The binder covers a mixed surface on the ribosomal protein S18 acetylase RimI-like enzyme from Bacillales: a helix and the proline-containing loop after it, neighbouring strands with charged side chains, and the end of another helix.

Target sequence: MSTIETRLSLGVDAQQLVDIDNSGIWNDSNAPVELAGKTAEEYALQNPPGTQIVATKDGFVCGYVGFRAPTPLPSNQHVTQLDIGVHPDYQGFGVGRKLIEAAKAYAAEQGKHKLSLRVMATNTKAIAFYQSCGFIEQGRLIDEFYVGGRYVDDIMMYVLL

The binder is a 63-residue miniprotein with two helices and a C-terminal tail.

Starting sequence: FSPRLKELFRQAMEIFAELQALLEAGSKDKARIQELQQRLYEVRYAIMATWEKETGKLNSKRF

This is the structural model for those sequences.
Amino acid sequence: MSTIETRLSLGVDAQQLVDIDNSGIWNDSNAPVELAGKTAEEYALQNPPGTQIVATKDGFVCGYVGFRAPTPLPSNQHVTQLDIGVHPDYQGFGVGRKLIEAAKAYAAEQGKHKLSLRVMATNTKAIAFYQSCGFIEQGRLIDEFYVGGRYVDDIMMYVLL
Amino acid sequence: FSPRLKELFRQAMEIFAELQALLEAGSKDKARIQELQQRLYEVRYAIMATWEKETGKLNSKRF
């Protein structure tokens, strides 16, 4: 059985990473904007090397977790906000859990206090997954998005490191 | 891509090159590593904001 490995993203990952976003994983229940349709060049511009951790299986990039400060405020620097995507052909292999484990380790090495993320209330599978990784709801923005002809709450989740 | 976006990306690559070198060398200078990581986040934030302004498109990963 091949293992899932993780590492910081490199410039050469851009094509495989954008292929994940273009694979049909994003829809009106899990993304408030269109995430598909970028070229590898556009993707690389928006996601410079080192701003994501990638997961590989048999040498193929199969998932990512991105990092950012939730705001530019100096008082907020102790928090890292995550976003995650897993290629549909690699779901069910524990890729997302490995990415979260790697993100926790990397953020702890940086001296971060807290990981956070946002997830649409209609994305019930992702919410259950984040809960299984130790994330807890910290807030909920009612009717924050209008997408797919409906109002959708935005759920904020966190874990302390 | 616009000159502004190209310059922001150049800054990101420069920051990452130093960050990667420190991590590969096993550097124990945690303050410098944290500073470089924070600067990389700030530049990426600027890239995404500039991209949104110039194209009118949003990236939900910003939220």

Every structure and binding outcome here comes from computation, not from measurement. Each mutant is built on the best design so far, called the reference, and compared with it.

## Mutant 1: M48H/N59A

M48H/N59A versus the starting design gives a large predicted advantage to the mutant. In the binder's second helix, M48 only grazes target Q46 and R68, whereas histidine hydrogen-bonds to the Q46 backbone and to R68. In the tail, A59 gives up the asparagine's hydrogen bond to target Q46 but rests against that residue, and its backbone bonds to target K38. A polar ring plausibly suits this polar patch, though the credit cannot be divided between the replacements. Both are carried forward in the new reference.

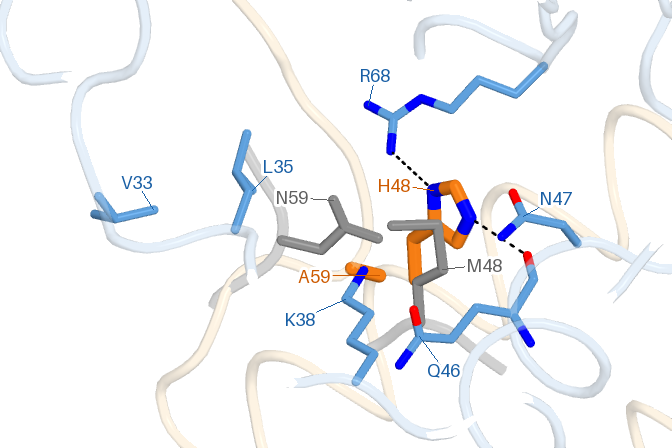
M48H/N59A near target K38, Q46 and R68, with old side chains in gray, new ones in orange and target residues in blue. Throughout, dashed lines are the polar contacts of just the one model drawn; some don't hold up in repeat predictions, and the text doesn't count them.

## Mutant 2: W51L

Against the target, W51L is predicted to perform far worse than the reference. From the second helix, W51 spreads across target E42, L45 and Q46, while leucine reaches only Q46. Binder F1 and L5 also lose contacts on that target helix. Leucine is hydrophobic too, but it probably lacks the breadth to cover this patch.

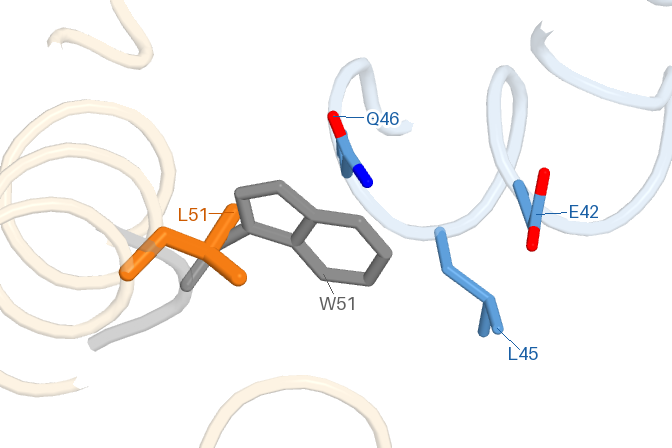
W51L beside target E42, L45 and Q46.

## Mutant 3: R44Y/W51I

The binder is altered by R44Y/W51I, and its modelled grip loosens greatly. Both positions lie in the second helix. R44 hydrogen-bonds to target N47 and the F67 backbone and forms a salt bridge with target D83, while W51 covers the target helix. The mutant has no reliable bound pose, so its contacts cannot be read, and either replacement could be responsible.

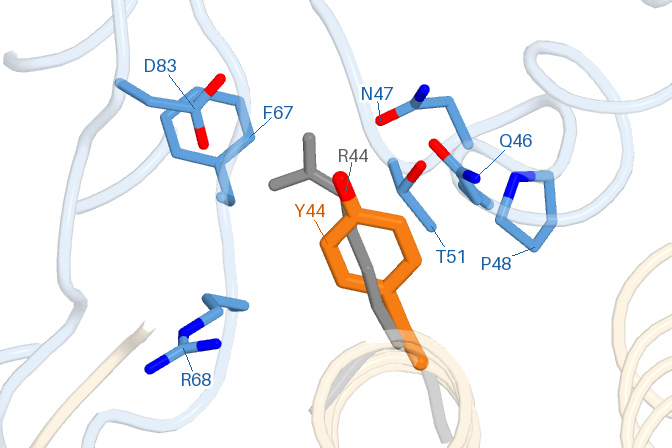
R44Y, with the mutant laid onto the earlier design's pose, near target N47, F67 and D83.

## Mutant 4: K61F

For K61F, predicted binding deteriorates sharply. The tail lysine lies against target W26 and L35, and phenylalanine keeps only L35. Farther away, binder Q34 and Q38 lose hydrogen bonds to target E109 and K112. A rigid, neutral ring may be a poor substitute for a flexible, positive side chain in a region that includes the target's acidic D83.

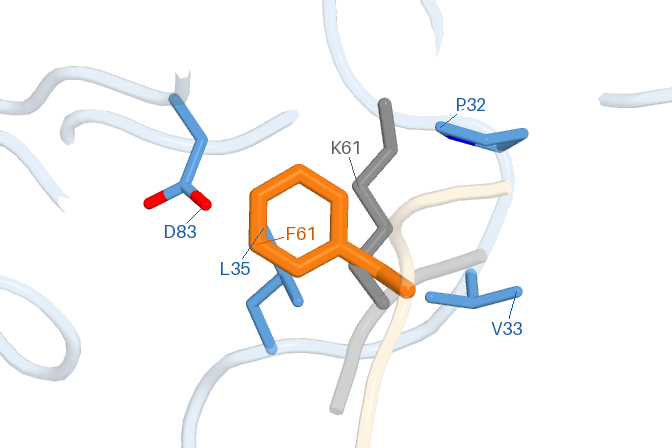
K61F, with the old binder laid onto the new pose, near target V33, L35 and D83.

## Mutant 5: F63N

F63N versus the reference is a tie in predicted binding. The binder's last residue leans on target R118 as phenylalanine and only brushes target R68 as asparagine. Other contacts shift both ways, with binder Q37 gaining a hydrogen bond to target Q110 as binder Y41 loses one. The terminal ring seems dispensable here, but with nothing gained the reference keeps F63.

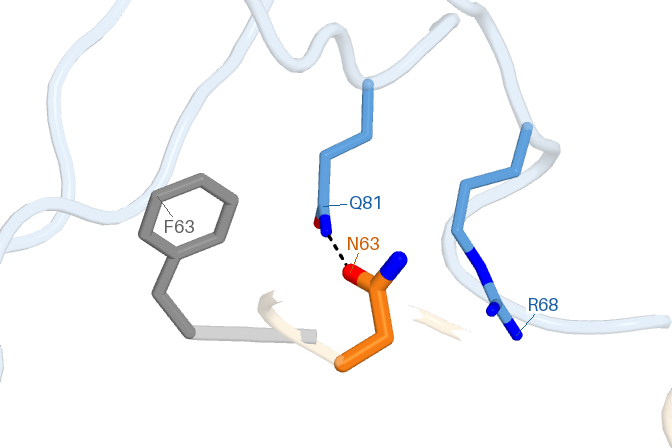
F63N, with the old binder laid onto the new pose, near target R68 and Q81.

## Mutant 6: R44A

R44A is computed to perform far worse against the target than the reference. Alanine cannot supply the arginine's hydrogen bonds to target N47 and F67 or its salt bridge to target D83, and the binder can no longer be placed with confidence. This single replacement isolates position 44 and suggests that the long, charged side chain anchors the second helix.

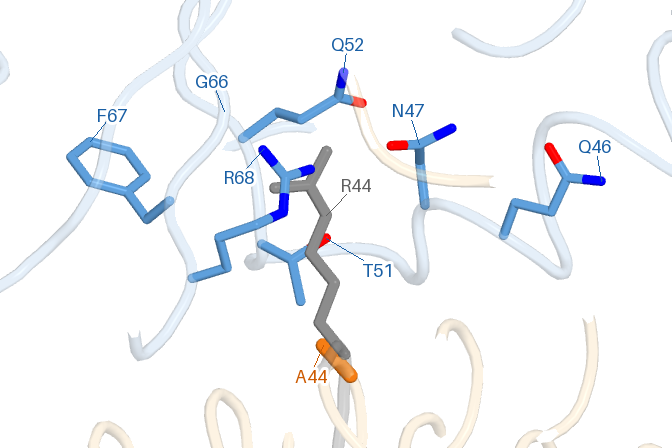
R44A among target N47, T51, F67 and R68.

## Mutant 7: Q34R

Altering the binder by Q34R tightens its predicted grip. Early in the second helix, Q34 hydrogen-bonds to the backbone of target E109 and touches target Q110. Arginine keeps only the Q110 contact, and binder Q38 and Y41 also lose hydrogen bonds, so the contacts do not explain the gain. Attraction between the new positive charge and the acidic E109 is one possibility. R34 joins H48 and A59 in the reference.

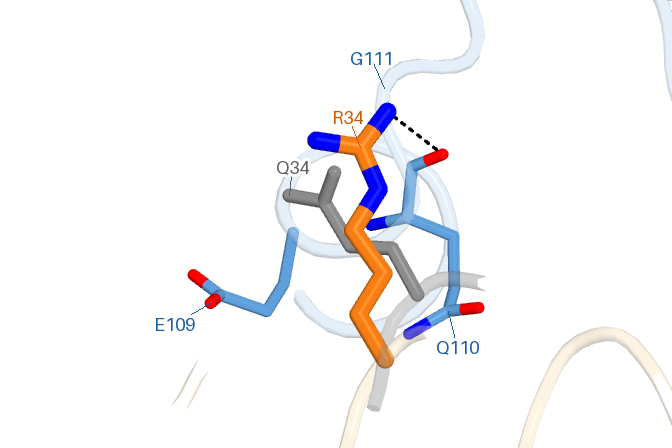
Q34R beside target E109, Q110 and G111.

## Mutant 8: A59F

For A59F, binding is expected to deteriorate greatly. The small tail alanine sits against target Q46 while its backbone hydrogen-bonds to target K38. With phenylalanine, no dependable pose emerges. The tail may lie too close to the target to admit a bulky ring, although there is no trustworthy structure to confirm a clash.

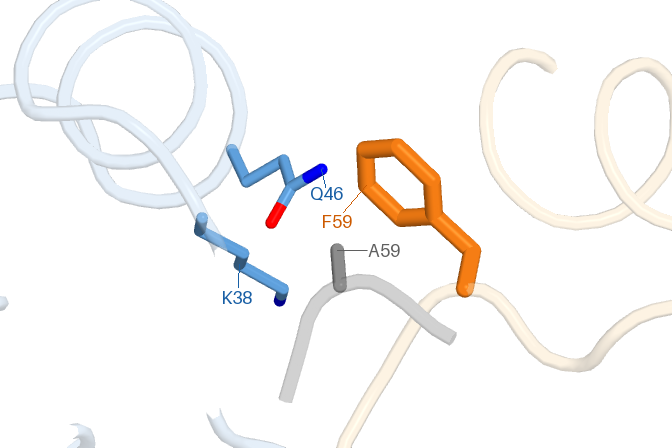
A59F near target K38 and Q46.

## Mutant 9: W51L with R34

W51L versus the reference, which now carries R34, leaves a large predicted advantage with the reference. Leucine again holds target Q46 but loses E42 and L45, and binder L5 again parts from target L45. New contacts elsewhere, including binder Y41 against target Y106, do not compensate. The same result in two backgrounds strengthens the case for tryptophan's broad ring.

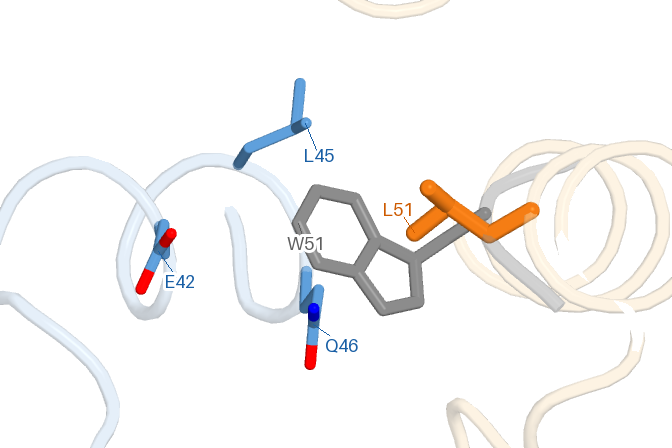
W51L with target E42, L45 and Q46.

## Mutant 10: L5W/Y45D

Against the target, L5W/Y45D is predicted to perform worse than the reference. In the first helix, tryptophan meets target L45 just as leucine does, adding bulk without a new partner. In the second helix, Y45 lies on target R68 and A69, whereas aspartate makes no steady contact. This pair alone cannot show which replacement causes the loss.

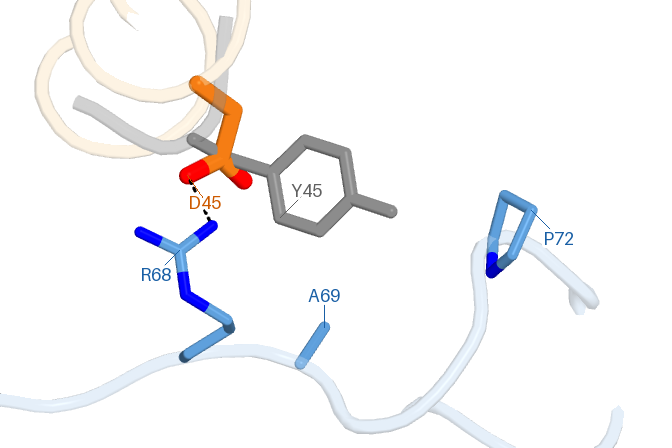
Y45D near target R68, A69 and P72.

## Mutant 11: L5F/Y45F

With L5F/Y45F, the binder's computed grip becomes much looser. F5 still touches target L45, and F45 keeps target R68 while trading A69 for P72. Nearby, binder F1, H48 and W51 lose packing against target E41, Q46 and L45, respectively. A larger residue at position 5 may disturb its neighbours along the target helix, but the two replacements are not tested separately.

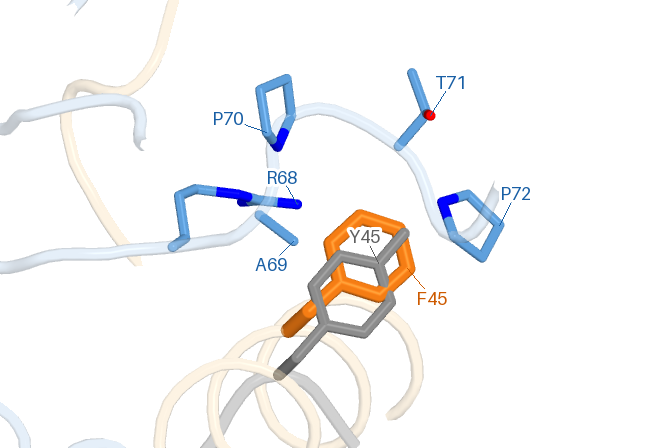
Y45F beside target R68, A69 and P72.

## Mutant 12: R62Q

For R62Q, predicted binding persists about unchanged. The tail arginine sits close to target R68, so removing its positive charge might be expected to help. Glutamine keeps both the packing on R68 and the backbone hydrogen bond to target Q81. The repulsion apparently costs little, and a bond made by the backbone needs no particular side chain. R62 stays.

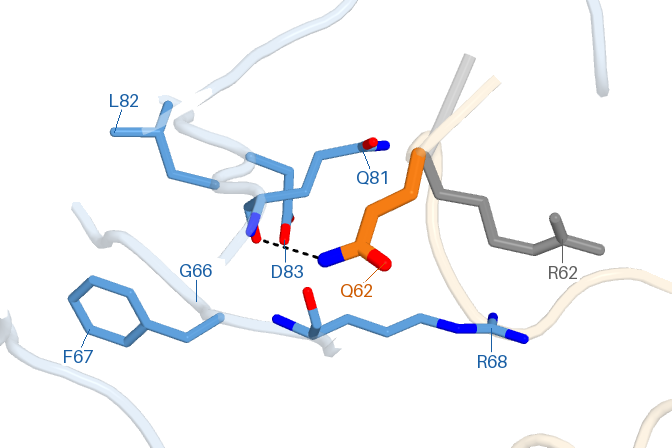
R62Q near target R68 and Q81.

## Mutant 13: H48F/F63I

H48F/F63I versus the reference gives the reference a large advantage in modelled binding. Phenylalanine at 48 still rests on target Q46 but cannot hydrogen-bond to its backbone. At the tail's end, isoleucine only skims the target, where F63 meets target P32, R118 and F145. The earlier tolerance of F63N points toward the lost histidine bond as the cause, though H48F is not isolated.

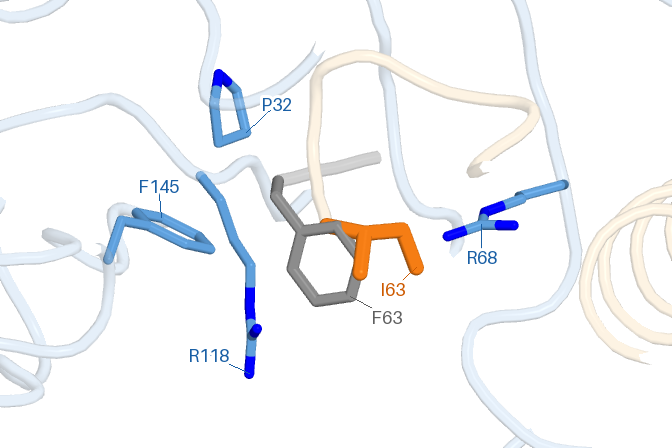
F63I among target P32, R68, R118 and F145.

## Mutant 14: F1Y

F1Y is expected to perform worse against the target than the reference. At the binder's N-terminus, either ring lies against target E41, E42 and L45, so the contacts offer no clear explanation. The added hydroxyl may be costly to shield from water when it finds no hydrogen-bond partner on the target.

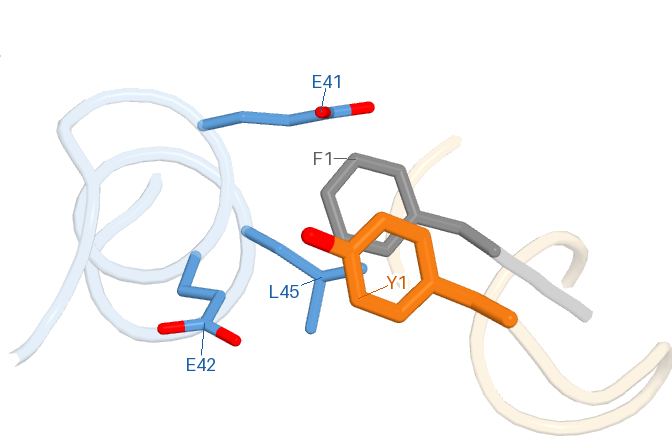
F1Y beside target E41, E42 and L45.

## Mutant 15: Y45V

The binder is altered by Y45V, which loosens its predicted grip. Valine loses the tyrosine's contacts with target R68 and A69, and binder Y41 slips off target F67. The lost packing need not be the cause: valine branches close to the backbone and tends to be unfavorable in helices, and it offers nothing polar to the nearby target arginine.

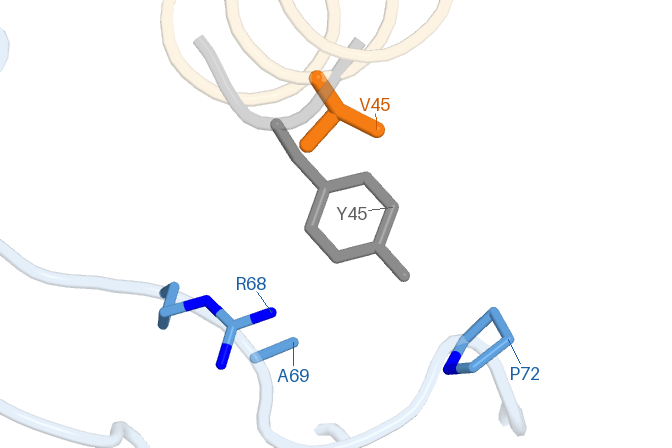
Y45V near target R68, A69 and P72.

## Mutant 16: S60N

For S60N, computed binding stays about the same. The tail serine makes only glancing contact with target L35, K38 and D83. With asparagine, the residue's backbone hydrogen-bonds to target Q46, and binder Y41 gains a bond to target Y106. These bring no clear benefit, perhaps because they merely replace bonds to water. The reference keeps S60.

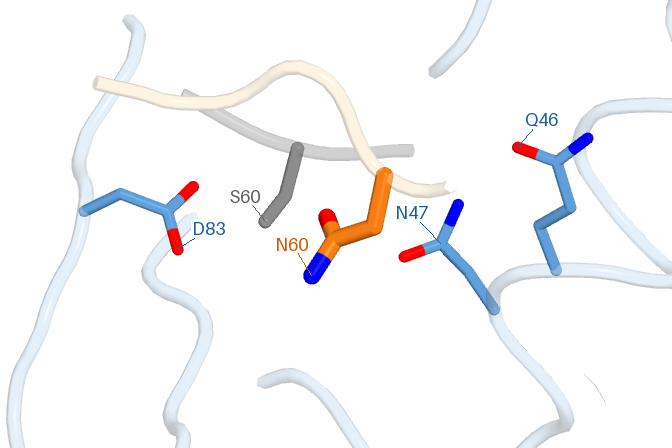
S60N near target Q46, N47 and D83.

## Mutant 17: Y45D

Y45D versus the reference gives the predicted advantage to the mutant. Like valine, aspartate gives up the packing on target R68 and A69 and has no steady partner. Elsewhere, binder K30 meets target E109, Y41 hydrogen-bonds to target Y106, and K61 reaches target Y64. A longer-range attraction to the positive target R68 could explain why aspartate helps where valine does not. D45 enters the reference. Since mutant 10 differs from this design only by L5W, that replacement is the likely source of its loss.

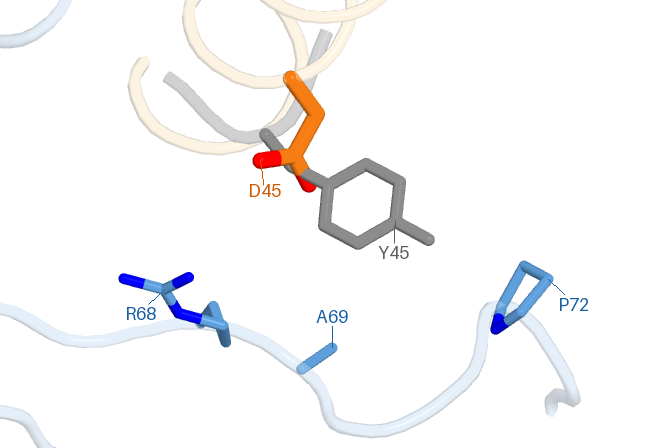
Y45D with target R68, A69 and P72.

## Mutant 18: A12W

Against the target, A12W is predicted to perform far worse than the reference. In the first helix, A12 fits against target P48. Tryptophan adds contact with target T51 and a hydrogen bond to the target P49 backbone, but the pose shifts. Binder F16 leaves target L10, and binder K30 and R34 lose their hold on target E109. The large ring probably wedges the binder out of position.

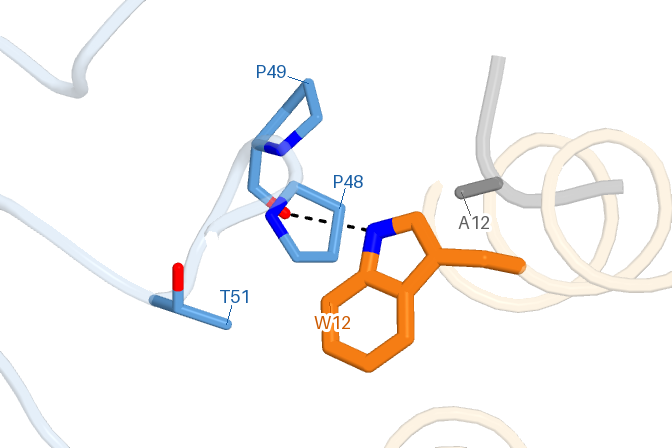
A12W beside target P48, P49 and T51.

## Mutant 19: A12Y

Altering the binder by A12Y greatly loosens its modelled grip. Tyrosine gains the same local contacts as tryptophan, while binder F9 loses target P48 and binder F16 loses target L10 and G50. Both aromatic replacements add contacts at their neighbours' expense, which suggests that a small residue here lets the first helix lie close to the target loop.

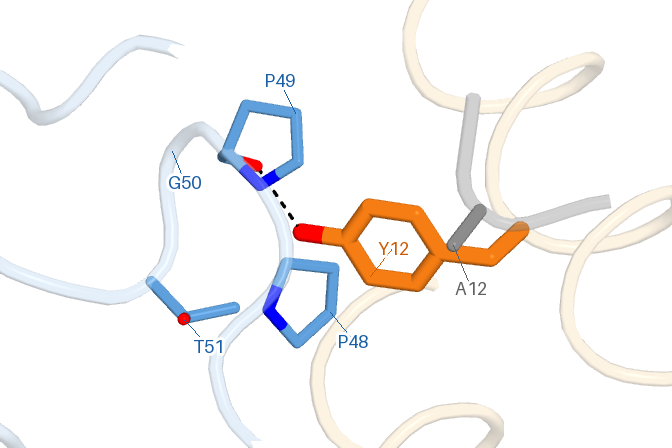
A12Y beside target P48, P49, G50 and T51.

## What the predictions favor

The best design of the series is mutant 17, which carries Q34R/Y45D/M48H/N59A. It is predicted to bind far better than the start, with a confidently modelled interface.

Final sequence: FSPRLKELFRQAMEIFAELQALLEAGSKDKARIRELQQRLYEVRDAIHATWEKETGKLASKRF

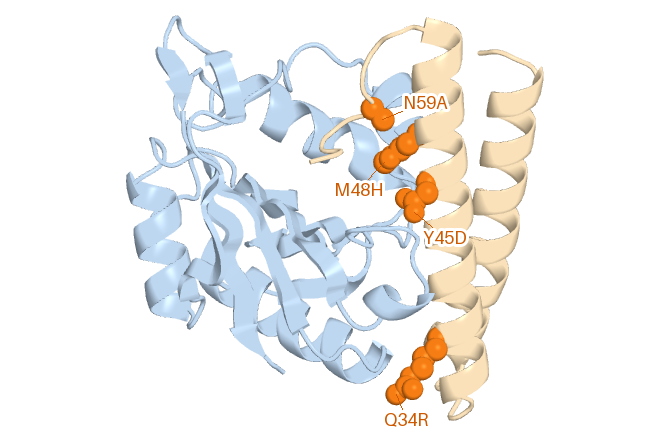
The whole final complex, with the target in pale blue, the binder in pale orange and the side chains that differ from the start as orange spheres.

On the target helix and loop from E41 to T51, the predictions favor hydrophobic side chains of the right size. Binder F1, L5, F9, I47 and W51 gather around target L45, while A12, M13, F16 and L40 cover the loop. Among the residues tried, the binder does best with broad tryptophan at 51, phenylalanine at 1, leucine at 5 and small alanine at 12.

Beside this patch, they favor polar groups that reach the target backbone: binder R44 to target F67, H48 to target Q46, and R34 to target E109. Binder Q37 and Y41, neither varied here, add hydrogen bonds to target Q110 and Y106. Binder position 45 does best with aspartate, despite making no steady contact.

In the tail, they favor small A59 and positive K61, which in the final model forms a salt bridge with target D21 and a hydrogen bond to target Y64. Binder positions 60, 62 and 63 each tolerate a neutral polar replacement. The changes to avoid in the binder are removing R44, shrinking W51, placing valine at 45 or tyrosine at 1, and introducing bulky aromatic rings at 5, 12, 59 or 61.